Student: This site on an IS110 family transposase from a Pyrinomonadaceae bacterium mixes greasy helical surfaces with charged side chains. How can a 67-residue minibinder cover the first while accommodating the second?

Target: MQLQKLRLSPVLTTQRDEWLVLADELSKRILAVERWLKRQAKDDERVQRAQTHAGVELLTSLCLVHTLGDVARFSNPRKVTAYVGLDVTEHSSAERKVYGGISKAGSRLLRYLLVEAGQTAAKSDEQLRDFYQQVMKRRGKAKAKVAVARKLLVRLFIMLRDEIDYAEFLRRGKQTT

Starting binder: SSEILKELGLDSPEFQKRLSDLFSKLFDDFEDRFDNGDLDDDDFFDKFGGREAIIFGLPYFIALKDS

Modelled complex:
């Protein structure tokens, strides 16, 4: 077991022992779980499409597709950001605390993954990088990371709704700017 | 869907409870940091350790969403 390679934030160090026990119990299963997740993604065009976006990997795309379901049910991007809990004007802290248990965790997982993916995407996507820096100057790094995550979610929603990949999304964006 | 969880070795009620409890603690911590602006470190996600929780949480989310 290579649990000592696991990196934890200083605040999560107090929870590390519980993780180490669980990870030890799951270590023999991690490859099978990863293979199963890859199989879920292999023939899903929505997952493949989302993965074309910079910073969006297998876990993020799977979580996105299964959280949103049929995107036709969302009439506009603001309903998607509210549904996921990335809307700037919500009492998101109180709402997030109501979502307990693993079966209710979809939006919590997605918020985490989108903040991570947005941070990665902003390293190579010029529009997201410029947007990050603009918000960061006014509101600080943490709020800028959340704002980029929200913008990434809107982009991914449009890509799923219109059935286009990242290259086409960027091409259409140049026509509108 | 419970067949997939059994095949993956994730069907024990005791194990599901332990994972759910830790999941809640980790994401409560993330959300508190989110609200308090403690996400400033560029390597935060390298240190958070949440990807393993997500790898094991996604099968439950995917397998149970159909109900």
């Amino acid at each position: 077991m290579q649990l000592q390679k696991l990196r934890l934030s200083p605040v999560l160090t107090t929870q590390r022992d519980e993780w180490l026990v669980l990870a030890d119990e799951l270590s023999k299963r991690i490859l099978a779980v990863e293979r199963w997740l890859k199989r879920q993604a292999k023939d899903d065009e929505r997952v493949q499409r989302a993965q074309t976006h910079a910073g969006v990997e297998l876990l993020t795309s799977l979580c996105l597709v299964h959280t949103l379901g049929d995107v036709a049910r969302f009439s506009n991007p603001r309903k998607v950001t509210a549904y996921v809990g990335l809307d700037v004007t919500e009492h998101s802290s109180a709402e997030r605390k109501v979502y307990g248990g693993i079966s209710k965790a979809g939006s919590r997982l997605l918020r985490y993954l989108l903040v991570e993916a947005g941070q990665t995407a902003a390293k190579s996507d010029e529009q997201l990088r410029d947007f990050y820096q603009q918000v960061m100057k006014r509101r600080g790094k943490a709020k800028a990371k959340v704002a980029v995550a929200r913008k990434l979610l809107v982009r991914l929603f449009i890509m799923l709704r219109d059935e286009i990949d990242y290259a086409e999304f960027l091409r259409r964006g140049k026509q509108t700017t | 869907s419970s067949e997939i969880l059994k095949e993956l070795g994730l069907d024990s009620p005791e194990f599901q409870k332990r994972l759910s409890d830790l999941f809640s603690k980790l994401f409560d911590d993330f959300e508190d940091r989110f609200d308090n602006g403690d996400l400033d470190d560029d390597d935060f996600f390298d240190k958070f350790g949440g990807r393993e929780a997500i790898i094991f949480g996604l099968p439950y989310f995917i397998a149970l969403k159909d109900s």

Tutor: We can compare each trial's mutations with the best binder so far, the working design. All structures and binding changes here are computed, not measured.

Student: Binder L22 packs against target W19 and L22, while binder L39 touches target A142 and hydrogen-bonds to K145 through its backbone. How does L22S with L39F compare?

Tutor: It probably falls far below the working design. No reliable pose emerges, so the new contacts are unknown. Serine may give up hydrophobic packing, or phenylalanine may crowd its site.

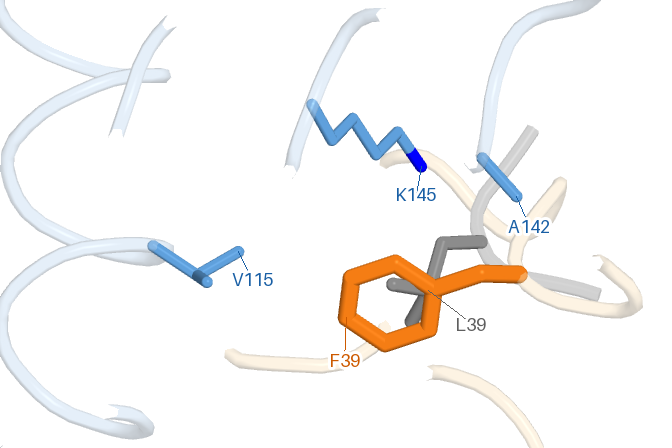
L39F beside target V115, A142 and K145, with the old side chain gray, the new one orange and target residues blue. In every panel, a dashed line is a polar contact in that particular model; a bond that most other predictions lack is treated as absent in the text.

Student: Binder K25 only grazes target Q15. Would K25E help?

Tutor: Probably not; it looks worse. The glutamate finds no lasting partner. The contacts don't explain the decline, though reversing the charge near target E18 could be unfavorable.

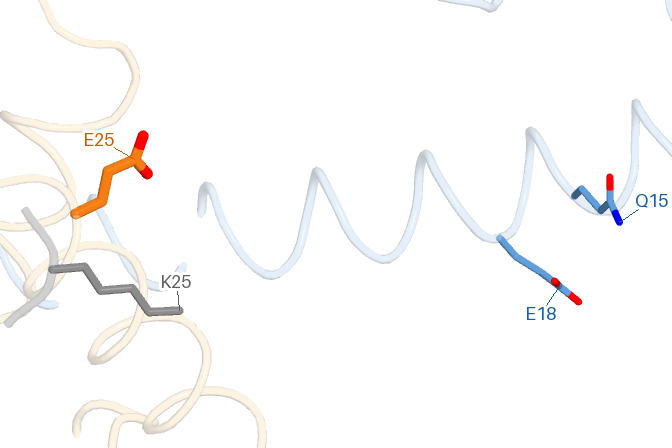
K25E with target Q15 and E18.

Student: Binder I54 packs against target L59, L109, Y112 and L113, and binder P59 against target V33, W36 and L37. Does I54V with P59A enhance affinity?

Tutor: Yes, affinity is predicted to rise, and this becomes the working design. Valine keeps the same partners, alanine keeps only target W36, and binder L58 gains target L62. Removing proline may relax the binder's third helix, but neither mutation is tested alone.

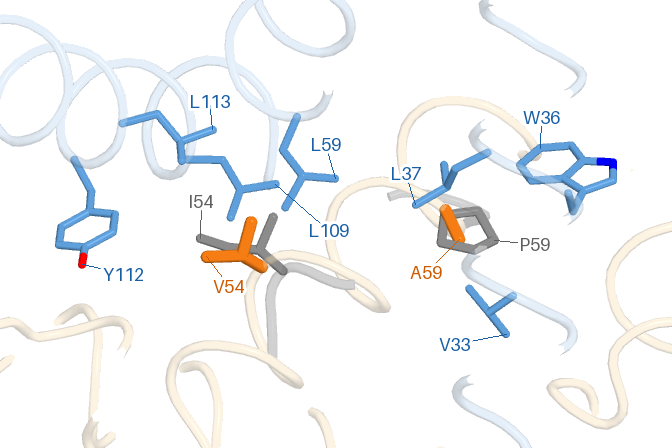
I54V and P59A with target V33, W36, L37, L59, L109, Y112 and L113.

Student: Evaluate L8K, F27V and D41N together. Binder L8 rests on target V33 and W36, binder F27 on target L109 and Y112, and binder D41 has no regular partner.

Tutor: They probably underperform by a wide margin, and the binder's placement becomes uncertain. A charge on a greasy patch and the loss of an aromatic ring are both plausible causes.

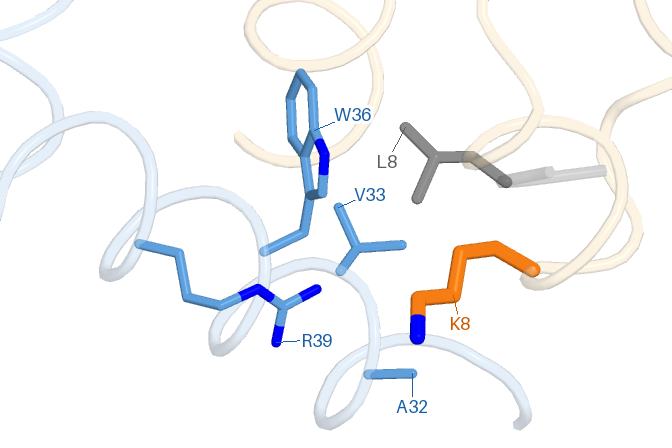
L8K with target A32, V33, W36 and R39.

Student: Binder F23 touches target A105, R108 and L109. Binder E31 lies against target R96 and forms salt bridges with R108 and R111. Would F23Y with E31D be better?

Tutor: Probably not; it looks unchanged. Tyrosine retains only target L109, while aspartate keeps both salt bridges, suggesting that a shorter acid can serve here.

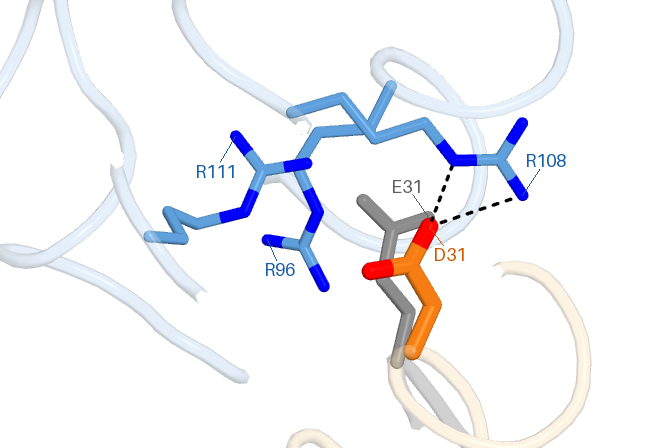
E31D with target R96, R108 and R111.

Student: Binder L19, in the second helix, brushes target L22, L26 and I102. Does L19Y strengthen binding?

Tutor: No, predicted binding is comparable, so leucine stays. Tyrosine makes no persistent contact, and those light touches apparently matter little.

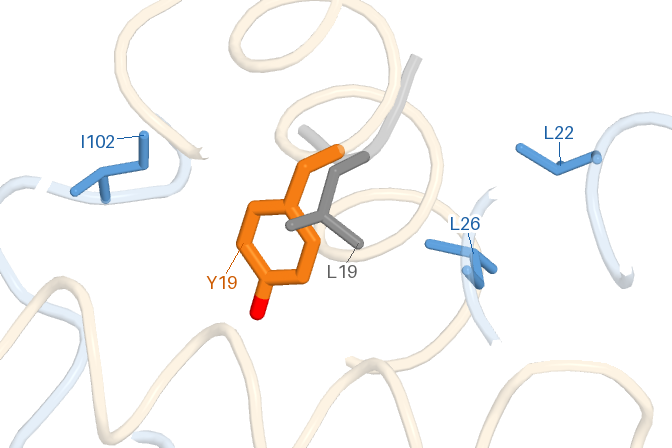
L19Y with target L22, L26 and I102.

Student: Binder F15 lies across target L22, E25, L26 and R29, while binder F48 skims target L6. How does F15N with F48M fare?

Tutor: It probably does far worse. Neither new residue holds a contact, and binder G9 loses its backbone hydrogen bond to target R29. I suspect small, polar asparagine cannot replace the ring's broad cover, though F48M may contribute.

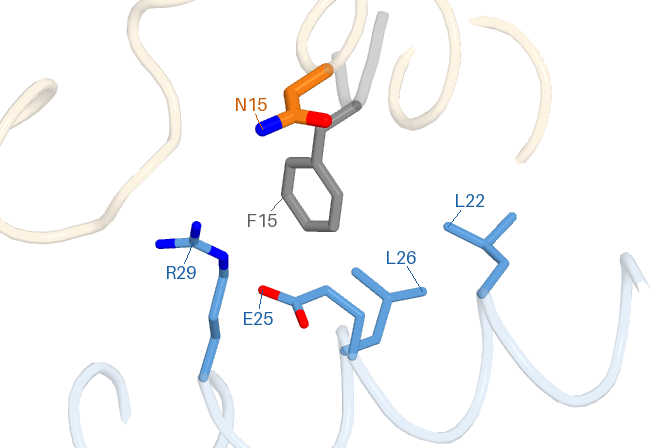
F15N with target L22, E25, L26 and R29.

Student: In the third helix, binder L58 nestles among target L37, L59, L62 and C63, and binder F61 meets target H66, T67 and G106. Would L58F with F61M improve things?

Tutor: Probably not; it looks much worse, with no dependable pose. A ring may overfill the leucine's pocket, or methionine may be a poor substitute for the flat face of F61.

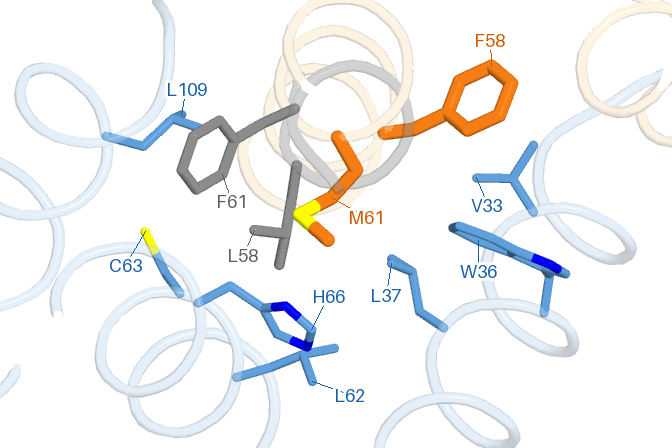
L58F and F61M, laid onto the earlier design's pose, with target V33, W36, L37, L62, C63, H66 and L109.

Student: Binder V54 contacts target L59, L109, Y112 and L113, and binder A63 just reaches target W36. Does V54I with A63L raise affinity?

Tutor: No, it is expected to be comparable, and neither is kept. Isoleucine loses target L59, while leucine packs against W36. This hints that P59A drove the earlier gain, although A63L could be masking a cost.

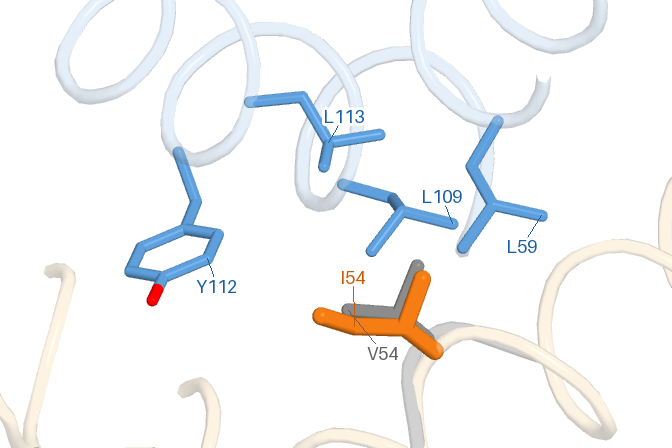
V54I with target L59, L109, Y112 and L113.

Student: Evaluate L22F with F48Q. Binder L22 still sits against target W19 and L22, and binder F48 hardly meets target L6.

Tutor: It probably underperforms. Phenylalanine keeps the leucine's partners, and glutamine grazes target W19, so the contacts offer little explanation. Either extra bulk at 22 or a lost ring at 48 could matter.

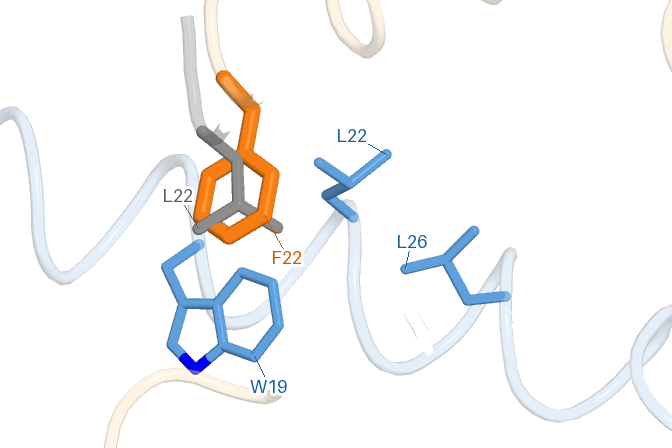
L22F with target W19, L22 and L26.

Student: Binder K25 now has no stable partner, whereas binder F30 packs against target Y112 and V115. Would K25M with F30E help?

Tutor: Probably not; it looks far worse. Methionine finds no partner either, and glutamate barely reaches target Y112. Putting an acid on that hydrophobic surface is likely costly, though removing the lysine may hurt too, as K25E suggests.

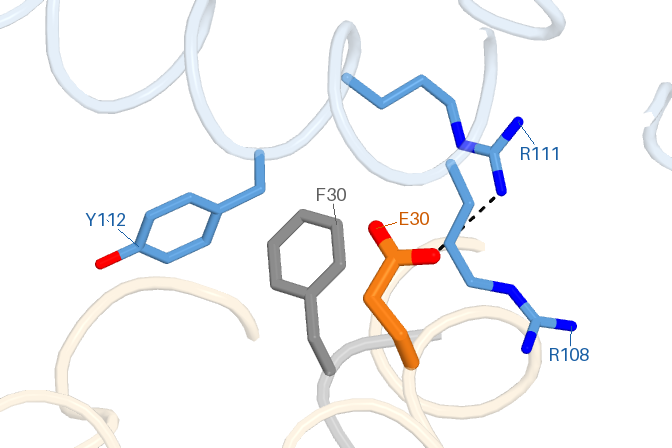
F30E, with the old binder laid onto the new pose, beside target R108, R111 and Y112.

Student: Binder S12, in a loop, has no steady contact. Binder E31 touches target R96 and pairs with R108 and R111, and binder K65 rests on target H66. Do S12N, E31D and K65L enhance affinity?

Tutor: Yes, in the prediction, and all three enter the working design. Asparagine stays unengaged, aspartate keeps both salt bridges, and leucine touches target I102 as well as H66. That added nonpolar packing may help, but no mutation earns the credit alone.

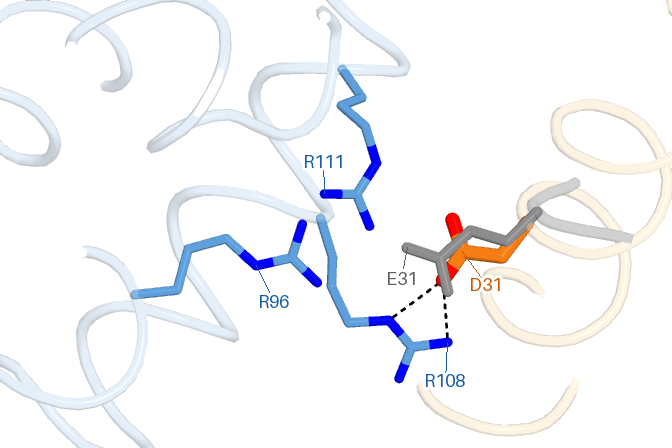
E31D with target R96, R108 and R111.

Student: Binder R51 forms a salt bridge with target E34, and binder E52 leans on target L26. How does R51M with E52I compare?

Tutor: It probably trails by a long way. Methionine merely brushes target L59, isoleucine keeps L26, and binder L10 and R18 lose packing elsewhere. The missing salt bridge is a plausible cause, though the mutations aren't separated.

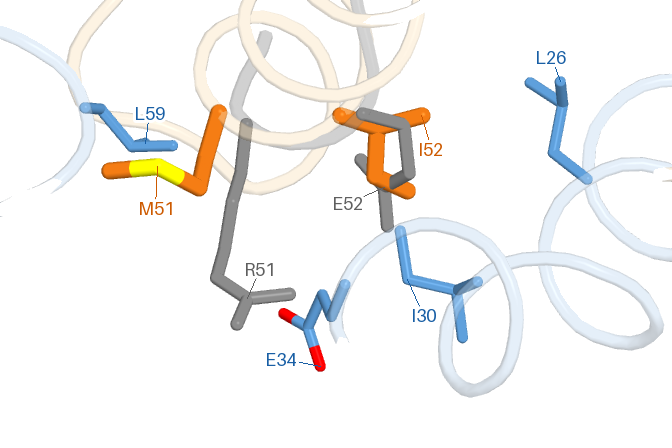
R51M and E52I with target L26, I30, E34 and L59.

Student: Binder F44, in the loop before the third helix, packs against target Y112. Would F44V be better?

Tutor: Probably, yes, and it is carried forward. Valine still touches target Y112, binder D43 gains a hydrogen bond to that tyrosine, and binder F45 shifts its packing to target L59. The smaller side chain may let the loop settle more comfortably.

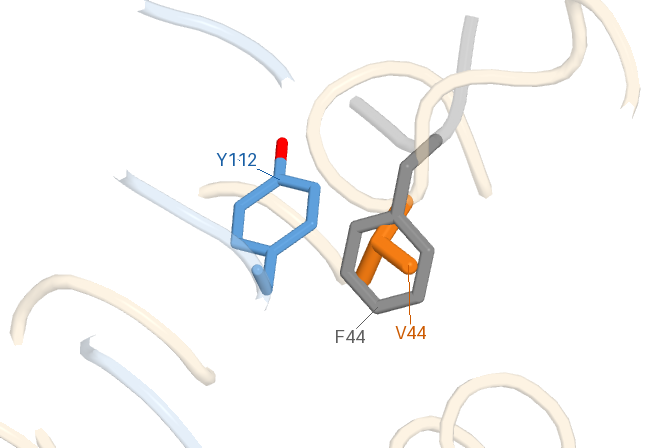
F44V with target Y112.

Student: Binder F27 packs against target L109 and Y112, with a backbone hydrogen bond to R108. Binder D40's backbone bonds to target K145. Does F27M with D40E improve affinity?

Tutor: No, predicted affinity is diminished. Both backbone bonds survive, but methionine packs against target R108 and L109, leaving Y112. Lost aromatic packing may be responsible, although D40E could share the blame.

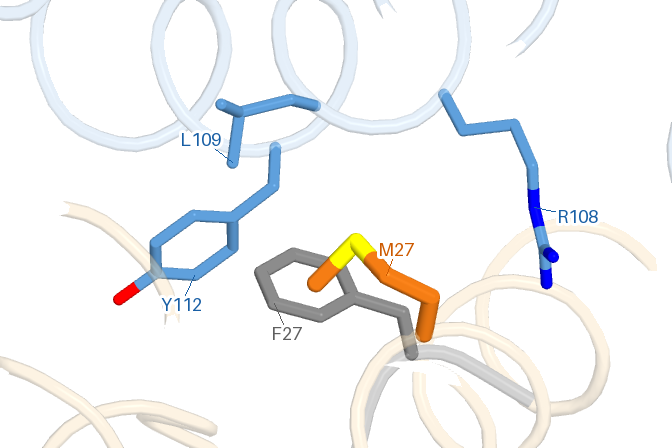
F27M with target R108, L109 and Y112.

Student: Which design comes out best, and what does this target want?

Tutor: The best carries S12N, E31D, F44V, I54V, P59A and K65L. It is predicted to bind far better than the start, with a confidently modelled interface.

Final binder: SSEILKELGLDNPEFQKRLSDLFSKLFDDFDDRFDNGDLDDDDVFDKFGGREAVIFGLAYFIALLDS

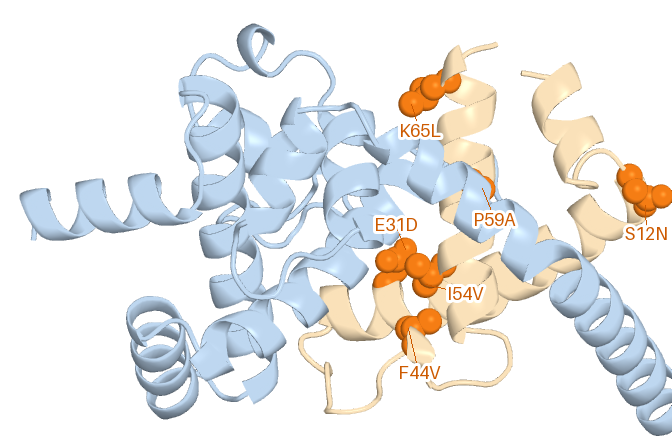
The whole final complex, with the target pale blue, the binder pale orange and side chains that differ from the start as orange spheres.

Tutor: The predictions favor broad hydrophobic cover. Binder F15 lies over target L22 and L26, binder F27 and F30 flank target Y112, and binder F61 meets target H66. Leucine suits binder positions 8, 22 and 58, while smaller residues suit 44 and possibly 59.

They also favor matched charges: an acid at binder 31 for target R108 and R111, arginine at binder 51 for target E34, and lysine at binder 25, for less obvious reasons.

Most of this rests on combined mutations, so individual roles remain inferences. The predictions argue against polar replacements at hydrophobic contacts, extra bulk at binder 22 or 58, and trading the salt bridge at 51 for a greasy side chain.